# Mutations in a nanobody modelled against a bacterial thioesterase domain-containing protein

Target, a bacterial thioesterase domain-containing protein: MRDFYIEKKIYYHDTDCGGVVYYANYLKHLEEARTEYLLSKGINLKELASKDVWFVVAKVVINYKSPARYQDTLKILTRIEKMKASAIKVFQEIIKNETIVVEARTTLLCVGKDFKPIPIPQEVRQSLLAMQ

Starting nanobody, numbered sequentially: EVQLVESGGGLVQTGDSLRLSCAASGSTISDYAMAWFRQAPGKQRELVARVLRYVFSSYADFAKVRFTISRDTAKQTVYLQMSSLRPEDTAVYYCAVLRFGKWYWGQGTQVTVSS

Folding the sequences together gives this model.
């Protein structure tokens, strides 16, 4: 199994006055990584939205292990930890070199146009189950 | 429905350069993973290069130095810049889009490299 990741370079707009990445900005980087992960499986969120299917964040548990600073290059690893009928638990790590910066667990809920839970479409489920 | 139209193929000499273009029509294709594949006579279709929306490109070993994949999302166009072409690069080149784990192909454009 090959880990999926994206790389992000840190610029001043990512940092606070103390020179480290403002903690909330990690959530944006994590979201971008999840989007690219889905795209790497052929899952286009705009296409799903046109069919009244959305994945919304229901819960995030995030642990901040060490700081990142201007000009750091971060590697953001993404994998599916667990898949339920209407939910996906995603595990992500943000790494600088070999040091863990962030660990995060995100629960995505599959919803329809009324924003109530619906089953994950079979084609999406099949695309995500590559390693069974 | 998304349609992919490749262009820019032709007959060239060893050492020449070519740029292949893939125009996409339809909605939302700029958000898909895109790739170039090629198929030489009597061989299986093989990946040349792939590009994701927000991450770097990946290449087959034979292409890593000589070929560059790029995307112009405003024009919904994907390019394959090929340099230092060799006779073994002779093939039909296909643009492809990945949807739900499955590749969908254009019609292809012929590239022929003479010695």
């Amino acid at each position: 199994m090959r880990d999926f990741y994206i790389e992000k370079k840190i610029y001043y707009h990512d940092t606070d006055c103390g020179g480290v990445v403002y903690y909330a900005n990690y959530l944006k980087h994590l979201e971008e990584a999840r989007t690219e992960y889905l795209l790497s499986k052929g899952i286009n969120l705009k296409e799903l939205a046109s069919k009244d299917v959305w994945f919304v964040v229901a819960k995030v548990v995030i642990n901040y292990k060490s700081p990142a600073r201007y000009q750091d290059t971060l590697k953001i690893l993404t994998r599916i930890e667990k898949m339920k009928a209407s939910a996906i638990k995603v595990f992500q790590e943000i790494i600088k070199n070999e040091t863990i910066v962030v660990e995060a667990r995100t629960t995505l809920l599959c919803v329809g146009k009324d924003f109530k839970p619906i089953p994950i479409p079979q084609e999406v489920r099949q695309s995500l189950l590559a390693m069974q | 429905e998304v349609q992919l139209v490749e262009s820019g193929g032709g007959l060239v000499q060893t050492g020449d350069s070519l740029r292949l273009s893939c125009a996409a029509s339809g909605s939302t294709i700029s958000d898909y993973a895109m790739a170039w594949f090629r198929q030489a006579p009597g061989k299986q279709r093989e990946l040349v290069a792939r590009v994701l929306r927000y991450v770097f490109s990946s290449y087959a070993d034979f292409a890593k130095v000589r070929f560059t994949i790029s995307r112009d999302t405003a024009k919904q166009t994907v390019y394959l810049q090929m340099s230092s072409l060799r006779p073994e690069d002779t093939a039909v080149y296909y643009c492809a889009v990945l949807r739900f784990g499955k590749w969908y192909w254009g019609q292809g454009t012929q590239v022929t490299v003479s010695s």

All structures and binding effects were computed with a model rather than measured.

## 1. Mutant p.Leu52Ile + p.Leu98Thr

Changing these leucines in the nanobody's CDR2 and CDR3 loops was predicted to be damaging. Both replacements branch close to the backbone, and threonine adds polarity. Neither the mutant nor the starting design was placed reliably on the target, so contacts could not explain the loss.

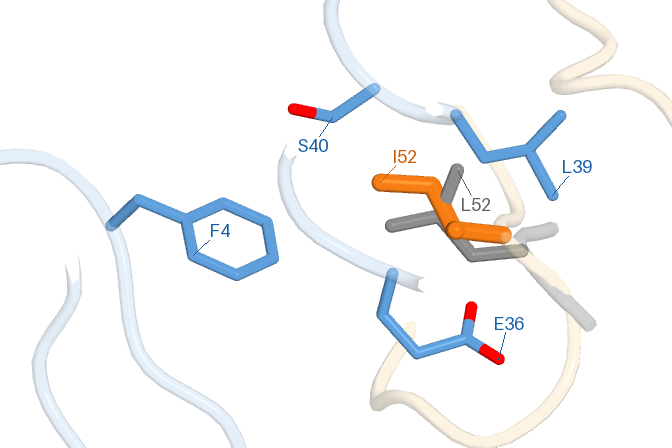
Mutation p.Leu52Ile (old side chain gray, new orange) with target Phe4, Glu36, Leu39 and Ser40 (blue). Each close-up shows one of several predicted models, with close polar atoms joined by dashes; the text follows the consensus of the predictions, so the two can differ.

## 2. Mutant p.Arg99Tyr

This CDR3 mutation was predicted to be damaging relative to the starting design. It exchanged a positive charge for an aromatic ring, but the binding mode remained unresolved.

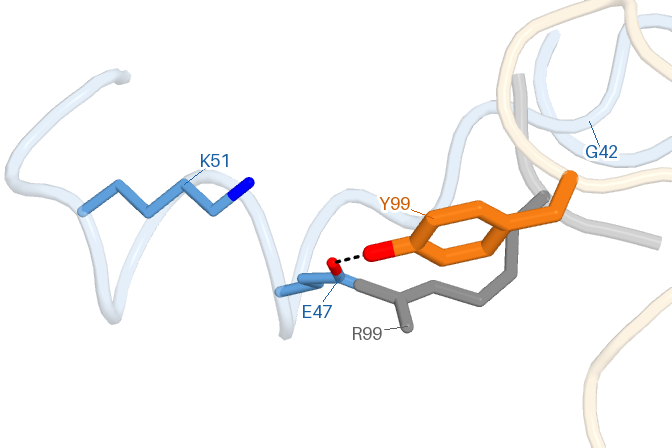
Mutation p.Arg99Tyr with target Gly42, Glu47 and Lys51.

## 3. Mutant p.Asp31Tyr + p.Leu52His

The model rated this pair as damaging. CDR1 lost an acid and CDR2 gained a polar ring, again without a dependable complex to interpret. The starting design remained the running best.

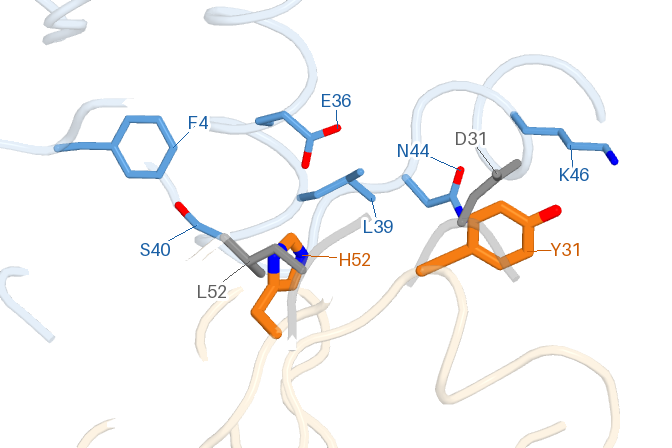
Mutations p.Asp31Tyr + p.Leu52His with target Phe4, Ser40, Asn44 and Lys46.

## 4. Mutant p.Arg53Pro + p.Tyr54Phe

These adjacent CDR2 mutations were predicted to be advantageous and were carried forward. A defined complex emerged, with binder Pro53 against target Leu39 and binder Phe54 against Glu36 and Leu39 of the same target helix. Removing a charge and a hydroxyl probably suited the nonpolar leucine, and proline may have stiffened the loop, although neither mutation was tested alone.

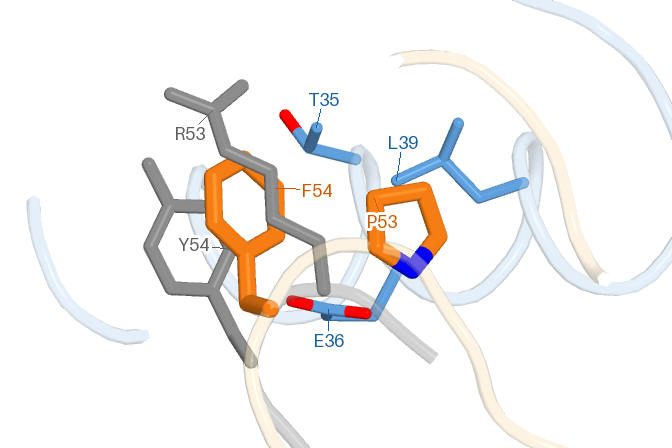
Mutations p.Arg53Pro + p.Tyr54Phe with target Thr35, Glu36 and Leu39.

## 5. Mutant p.Arg99His

Histidine at this CDR3 position was predicted to be advantageous and entered the running best. Arginine had formed a salt bridge with target Glu47, whereas histidine both hydrogen-bonded to that glutamate and lay against it. Binder Phe100 also gained contact with target Ile43. A snug fit appeared to matter more here than charge pairing.

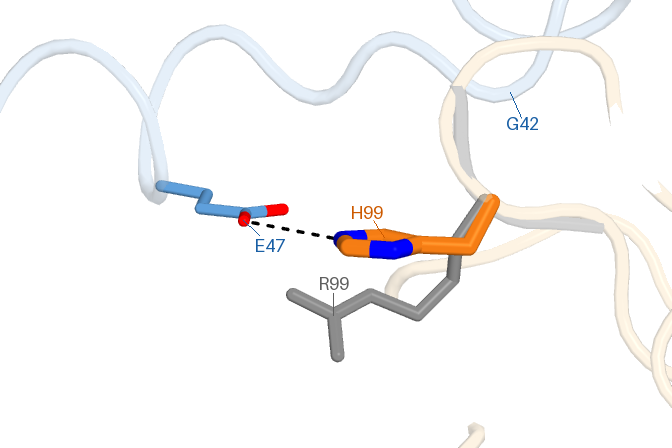
Mutation p.Arg99His with target Gly42 and Glu47.

## 6. Mutant p.Ala33Leu + p.Phe56Tyr

This combination was predicted to be tolerated, with no clear gain, and was not retained. In CDR1, Ala33 had grazed target Leu39, while leucine rested on target Ser40. In CDR2, Phe56 had only brushed target Tyr5, while tyrosine lay against target Ile6 and Glu36. The added packing did not account for the unchanged result.

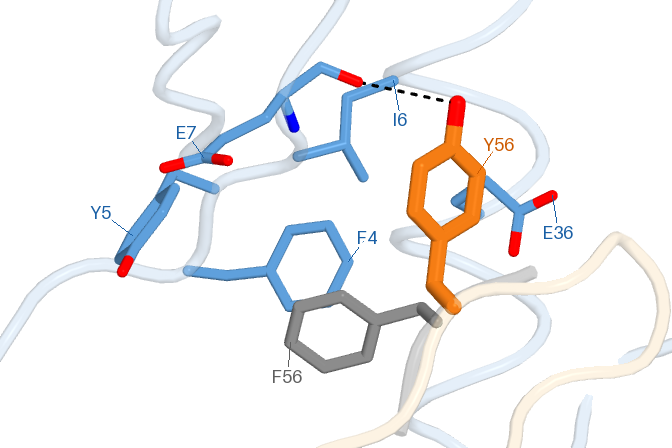
Mutation p.Phe56Tyr with target Tyr5, Ile6 and Glu36.

## 7. Mutant p.Pro53Ile + p.Phe100His

A severely damaging effect was predicted for this pair, and the binding mode became uncertain. Binder Pro53 had contacted target Leu39. Phe100, in CDR3, had nestled among target Ile43, Glu47, Leu48, Glu123 and Val124, its backbone hydrogen-bonded to target Gly42 and Ser127. A smaller, polar histidine plausibly suited this partly hydrophobic site poorly, though losing the rigid proline could also have contributed.

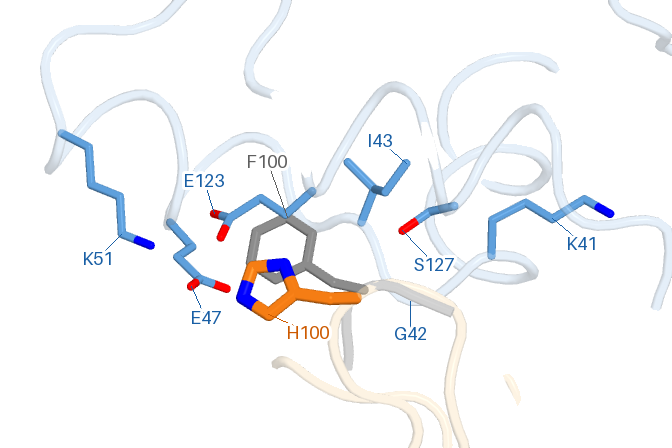
Mutation p.Phe100His, overlaid on the earlier design's pose, with target Ile43, Glu47, Glu123 and Ser127.

## 8. Mutant p.Tyr32Phe + p.Pro53Gly

Together, these mutations were predicted to be damaging. In CDR1, Phe32 still leaned on target Asn44 but lacked the hydroxyl that had bonded to target Glu47. In CDR2, Gly53 scarcely reached target Glu36 and Leu39, and neighbouring Phe54 lost its packing on both, although binder Phe56 gained contact with target Ile6. The missing hydrogen bond, a looser loop or both may have been responsible.

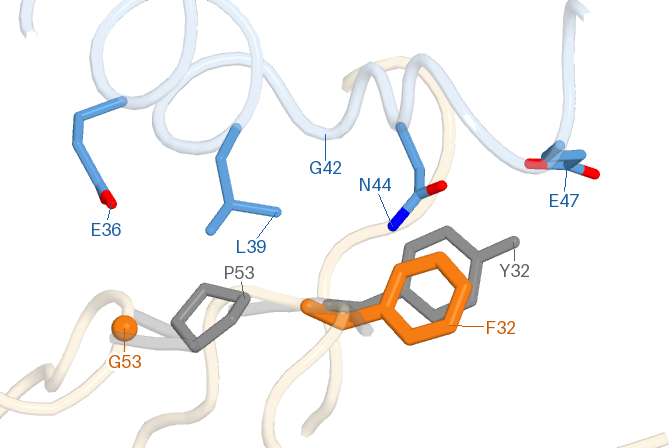
Mutations p.Tyr32Phe + p.Pro53Gly with target Glu36, Leu39, Asn44 and Glu47.

## 9. Mutant p.Tyr32Phe + p.Gly101Arg

This mutant was predicted to be highly damaging and could not be positioned reliably. Binder residue 32 again lost its hydroxyl. In CDR3, the Gly101 backbone had hydrogen-bonded to target Ser127 and the backbone of target Lys41. A bulky arginine may have obstructed that close approach, but its effect was not isolated.

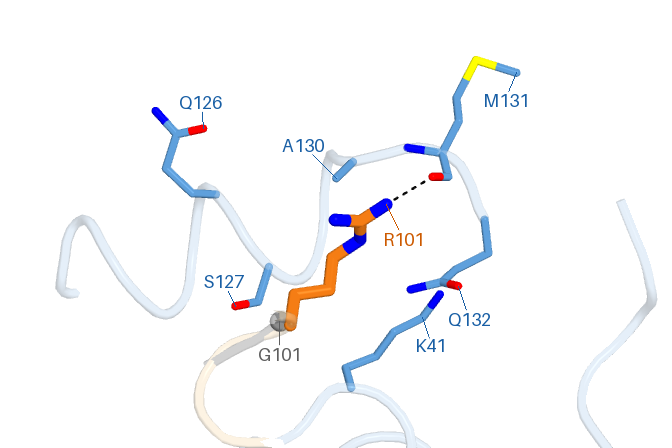
Mutation p.Gly101Arg with target Lys41, Gln126 and Ser127.

## 10. Mutant p.Val55Gly + p.His99Tyr

The prediction for this pair was advantageous, and both mutations were kept. Neither valine nor glycine at CDR2 position 55 engaged the target consistently, and binder Tyr99 preserved histidine's hydrogen bond and packing with target Glu47. The contacts therefore left the gain unexplained. Tyr99 had been unfavourable in mutant 2, suggesting that its effect depended on the surrounding sequence.

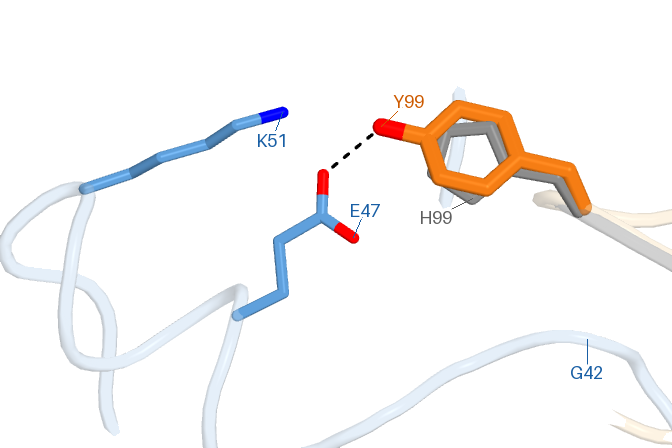
Mutation p.His99Tyr with target Gly42, Glu47 and Lys51.

## 11. Mutant p.Phe56Pro + p.Leu98Thr

These mutations were predicted to be strongly damaging and left no credible complex. Binder Phe56 had rested on target Ile6, and binder Leu98 on target Lys41 and Gly42. Proline removed an aromatic ring and restricted the backbone, while threonine offered less nonpolar surface. Either could have undermined the packing.

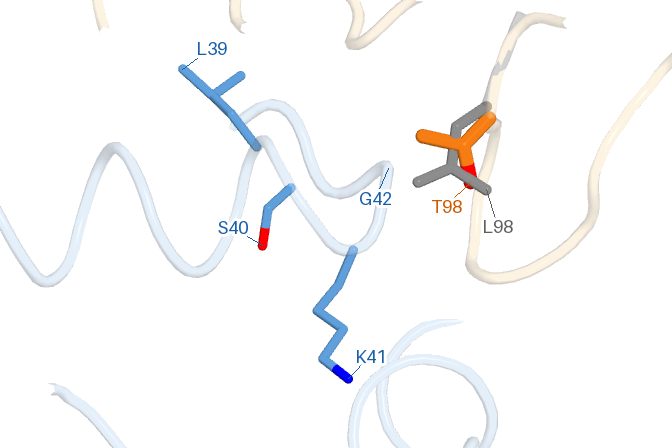
Mutation p.Leu98Thr with target Ser40, Lys41 and Gly42.

## 12. Mutant p.Ile29Val + p.Phe56Tyr

Predicted to be advantageous, this mutant became the running best. Binder Tyr56 maintained contact with target Ile6, added packing on target Glu36 and hydrogen-bonded to the backbone of Glu7 in a target strand. CDR1 residue 29 made no persistent target contact before or after. The new hydroxyl offered a plausible explanation, but Tyr56 had brought no net gain alongside Leu33 in mutant 6, so an indirect role for Val29 remained possible.

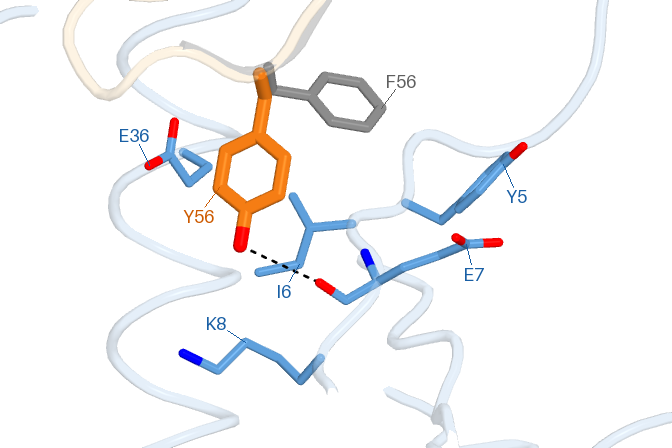
Mutation p.Phe56Tyr with target Ile6, Glu7 and Glu36.

## 13. Mutant p.Tyr56Trp + p.Tyr99Arg

Replacing both tyrosines was predicted to be damaging. Binder Trp56, despite its larger ring system, only skimmed target Tyr5 and Ile6 and lost the bond to target Glu7. Binder Arg99 restored the salt bridge with target Glu47 at the expense of packing, consistent with the preference seen in mutant 5.

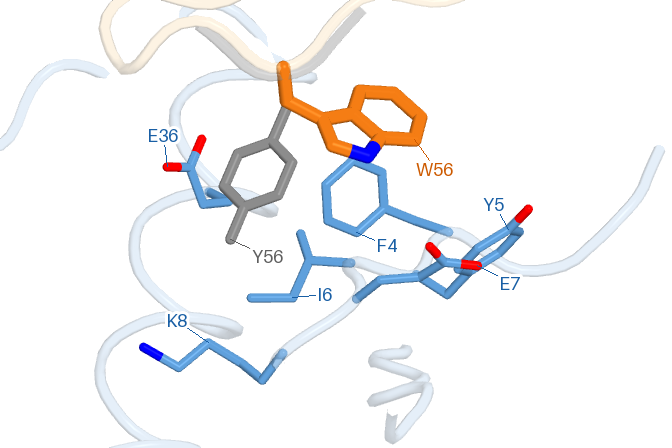
Mutation p.Tyr56Trp with target Tyr5, Ile6, Glu7 and Glu36.

## 14. Mutant p.Leu98His + p.Tyr99Asn

The model rated this CDR3 pair as severely damaging. Binder His98 stayed against target Lys41 and Gly42 and added a hydrogen bond to the backbone of target Ser40, while binder Leu52 gained contact with target Glu36. However, the short Asn99 lost target Glu47 and merely grazed target Gly42, and binder Asp31 lost its salt bridge with target Lys46. These losses apparently outweighed the gains.

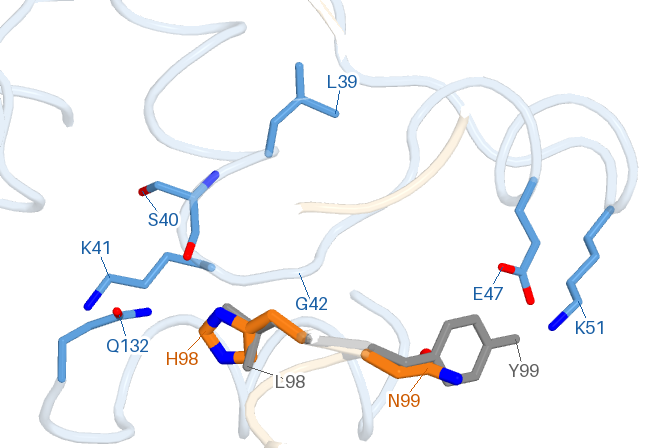
Mutations p.Leu98His + p.Tyr99Asn with target Ser40, Lys41, Gly42 and Glu47.

## 15. Mutant p.Tyr32Val + p.Trp103Leu

Exchanging these aromatic residues for smaller aliphatic ones was predicted to be highly damaging, with no reliable placement. Binder Tyr32 had engaged target Asn44 and Glu47, whereas Trp103 in CDR3 had only marginal contact with target Gln132. Valine could not supply tyrosine's reach or hydroxyl, but the tryptophan may also have supported the nanobody's own fold.

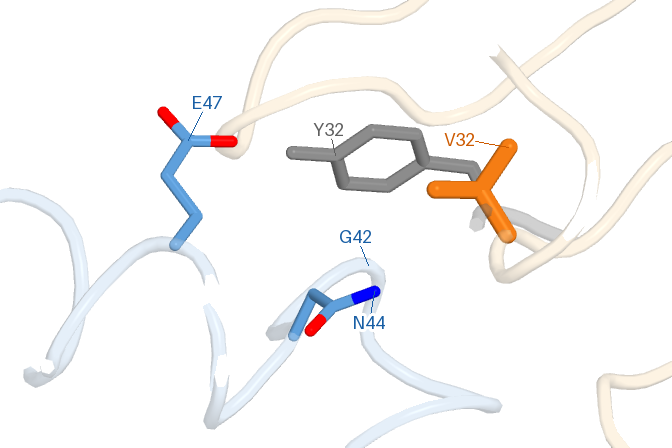
Mutation p.Tyr32Val, overlaid on the earlier design's pose, with target Gly42, Asn44 and Glu47.

## 16. Mutant p.Ala33Lys

Lysine at this CDR1 position was predicted to be damaging. Where alanine had lightly touched target Leu39, lysine lay against target Ser40 and hydrogen-bonded to its backbone. Binder Leu98 also gained contact with target Gln132. These additions did not explain the decline, which might reflect the cost of confining a long, charged side chain.

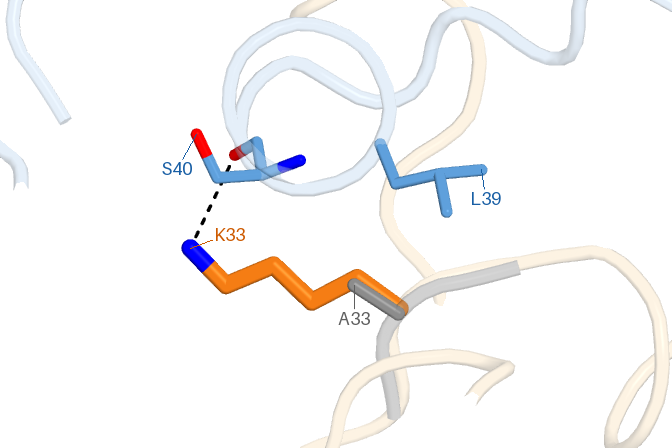
Mutation p.Ala33Lys with target Leu39 and Ser40.

## Final design and predicted preferences

Mutant 12 was the overall best, with a confidently modelled interface and far better predicted binding than the start. It carried p.Ile29Val + p.Arg53Pro + p.Tyr54Phe + p.Val55Gly + p.Phe56Tyr + p.Arg99Tyr.

Final sequence: EVQLVESGGGLVQTGDSLRLSCAASGSTVSDYAMAWFRQAPGKQRELVARVLPFGYSSYADFAKVRFTISRDTAKQTVYLQMSSLRPEDTAVYYCAVLYFGKWYWGQGTQVTVSS

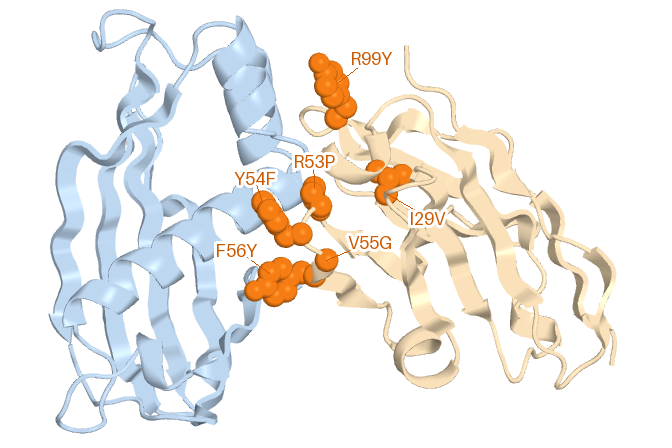
The final complex, with the target pale blue, the binder pale orange and side chains differing from the start as orange spheres.

In CDR3, the predictions favoured nonpolar Leu98 against target Lys41 and Gly42, and a hydrogen-bonding ring at position 99 against target Glu47. Next came hydrophobic Phe100 among target Ile43, Leu48 and Val124, and Gly101, whose backbone bonded to target Lys41 and Ser127.

In CDR2, they favoured nonpolar Pro53 and Phe54 over target Leu39, and Tyr56 reaching the backbone of target Glu7, with binder Leu52 resting on target Phe4 and Ser40. In CDR1, acidic Asp31 paired with target Lys46, Tyr32 bonded to target Glu47, and enlarging Ala33 brought no evident benefit.

The predictions argued most directly against lysine at binder position 33 and, once the interface had formed, arginine at 99. Paired mutations, whose effects could not be separated, also warned against removing the Tyr32 hydroxyl, placing proline or tryptophan at 56, shortening residue 99 to asparagine, or replacing Pro53, Leu98, Phe100 or Gly101.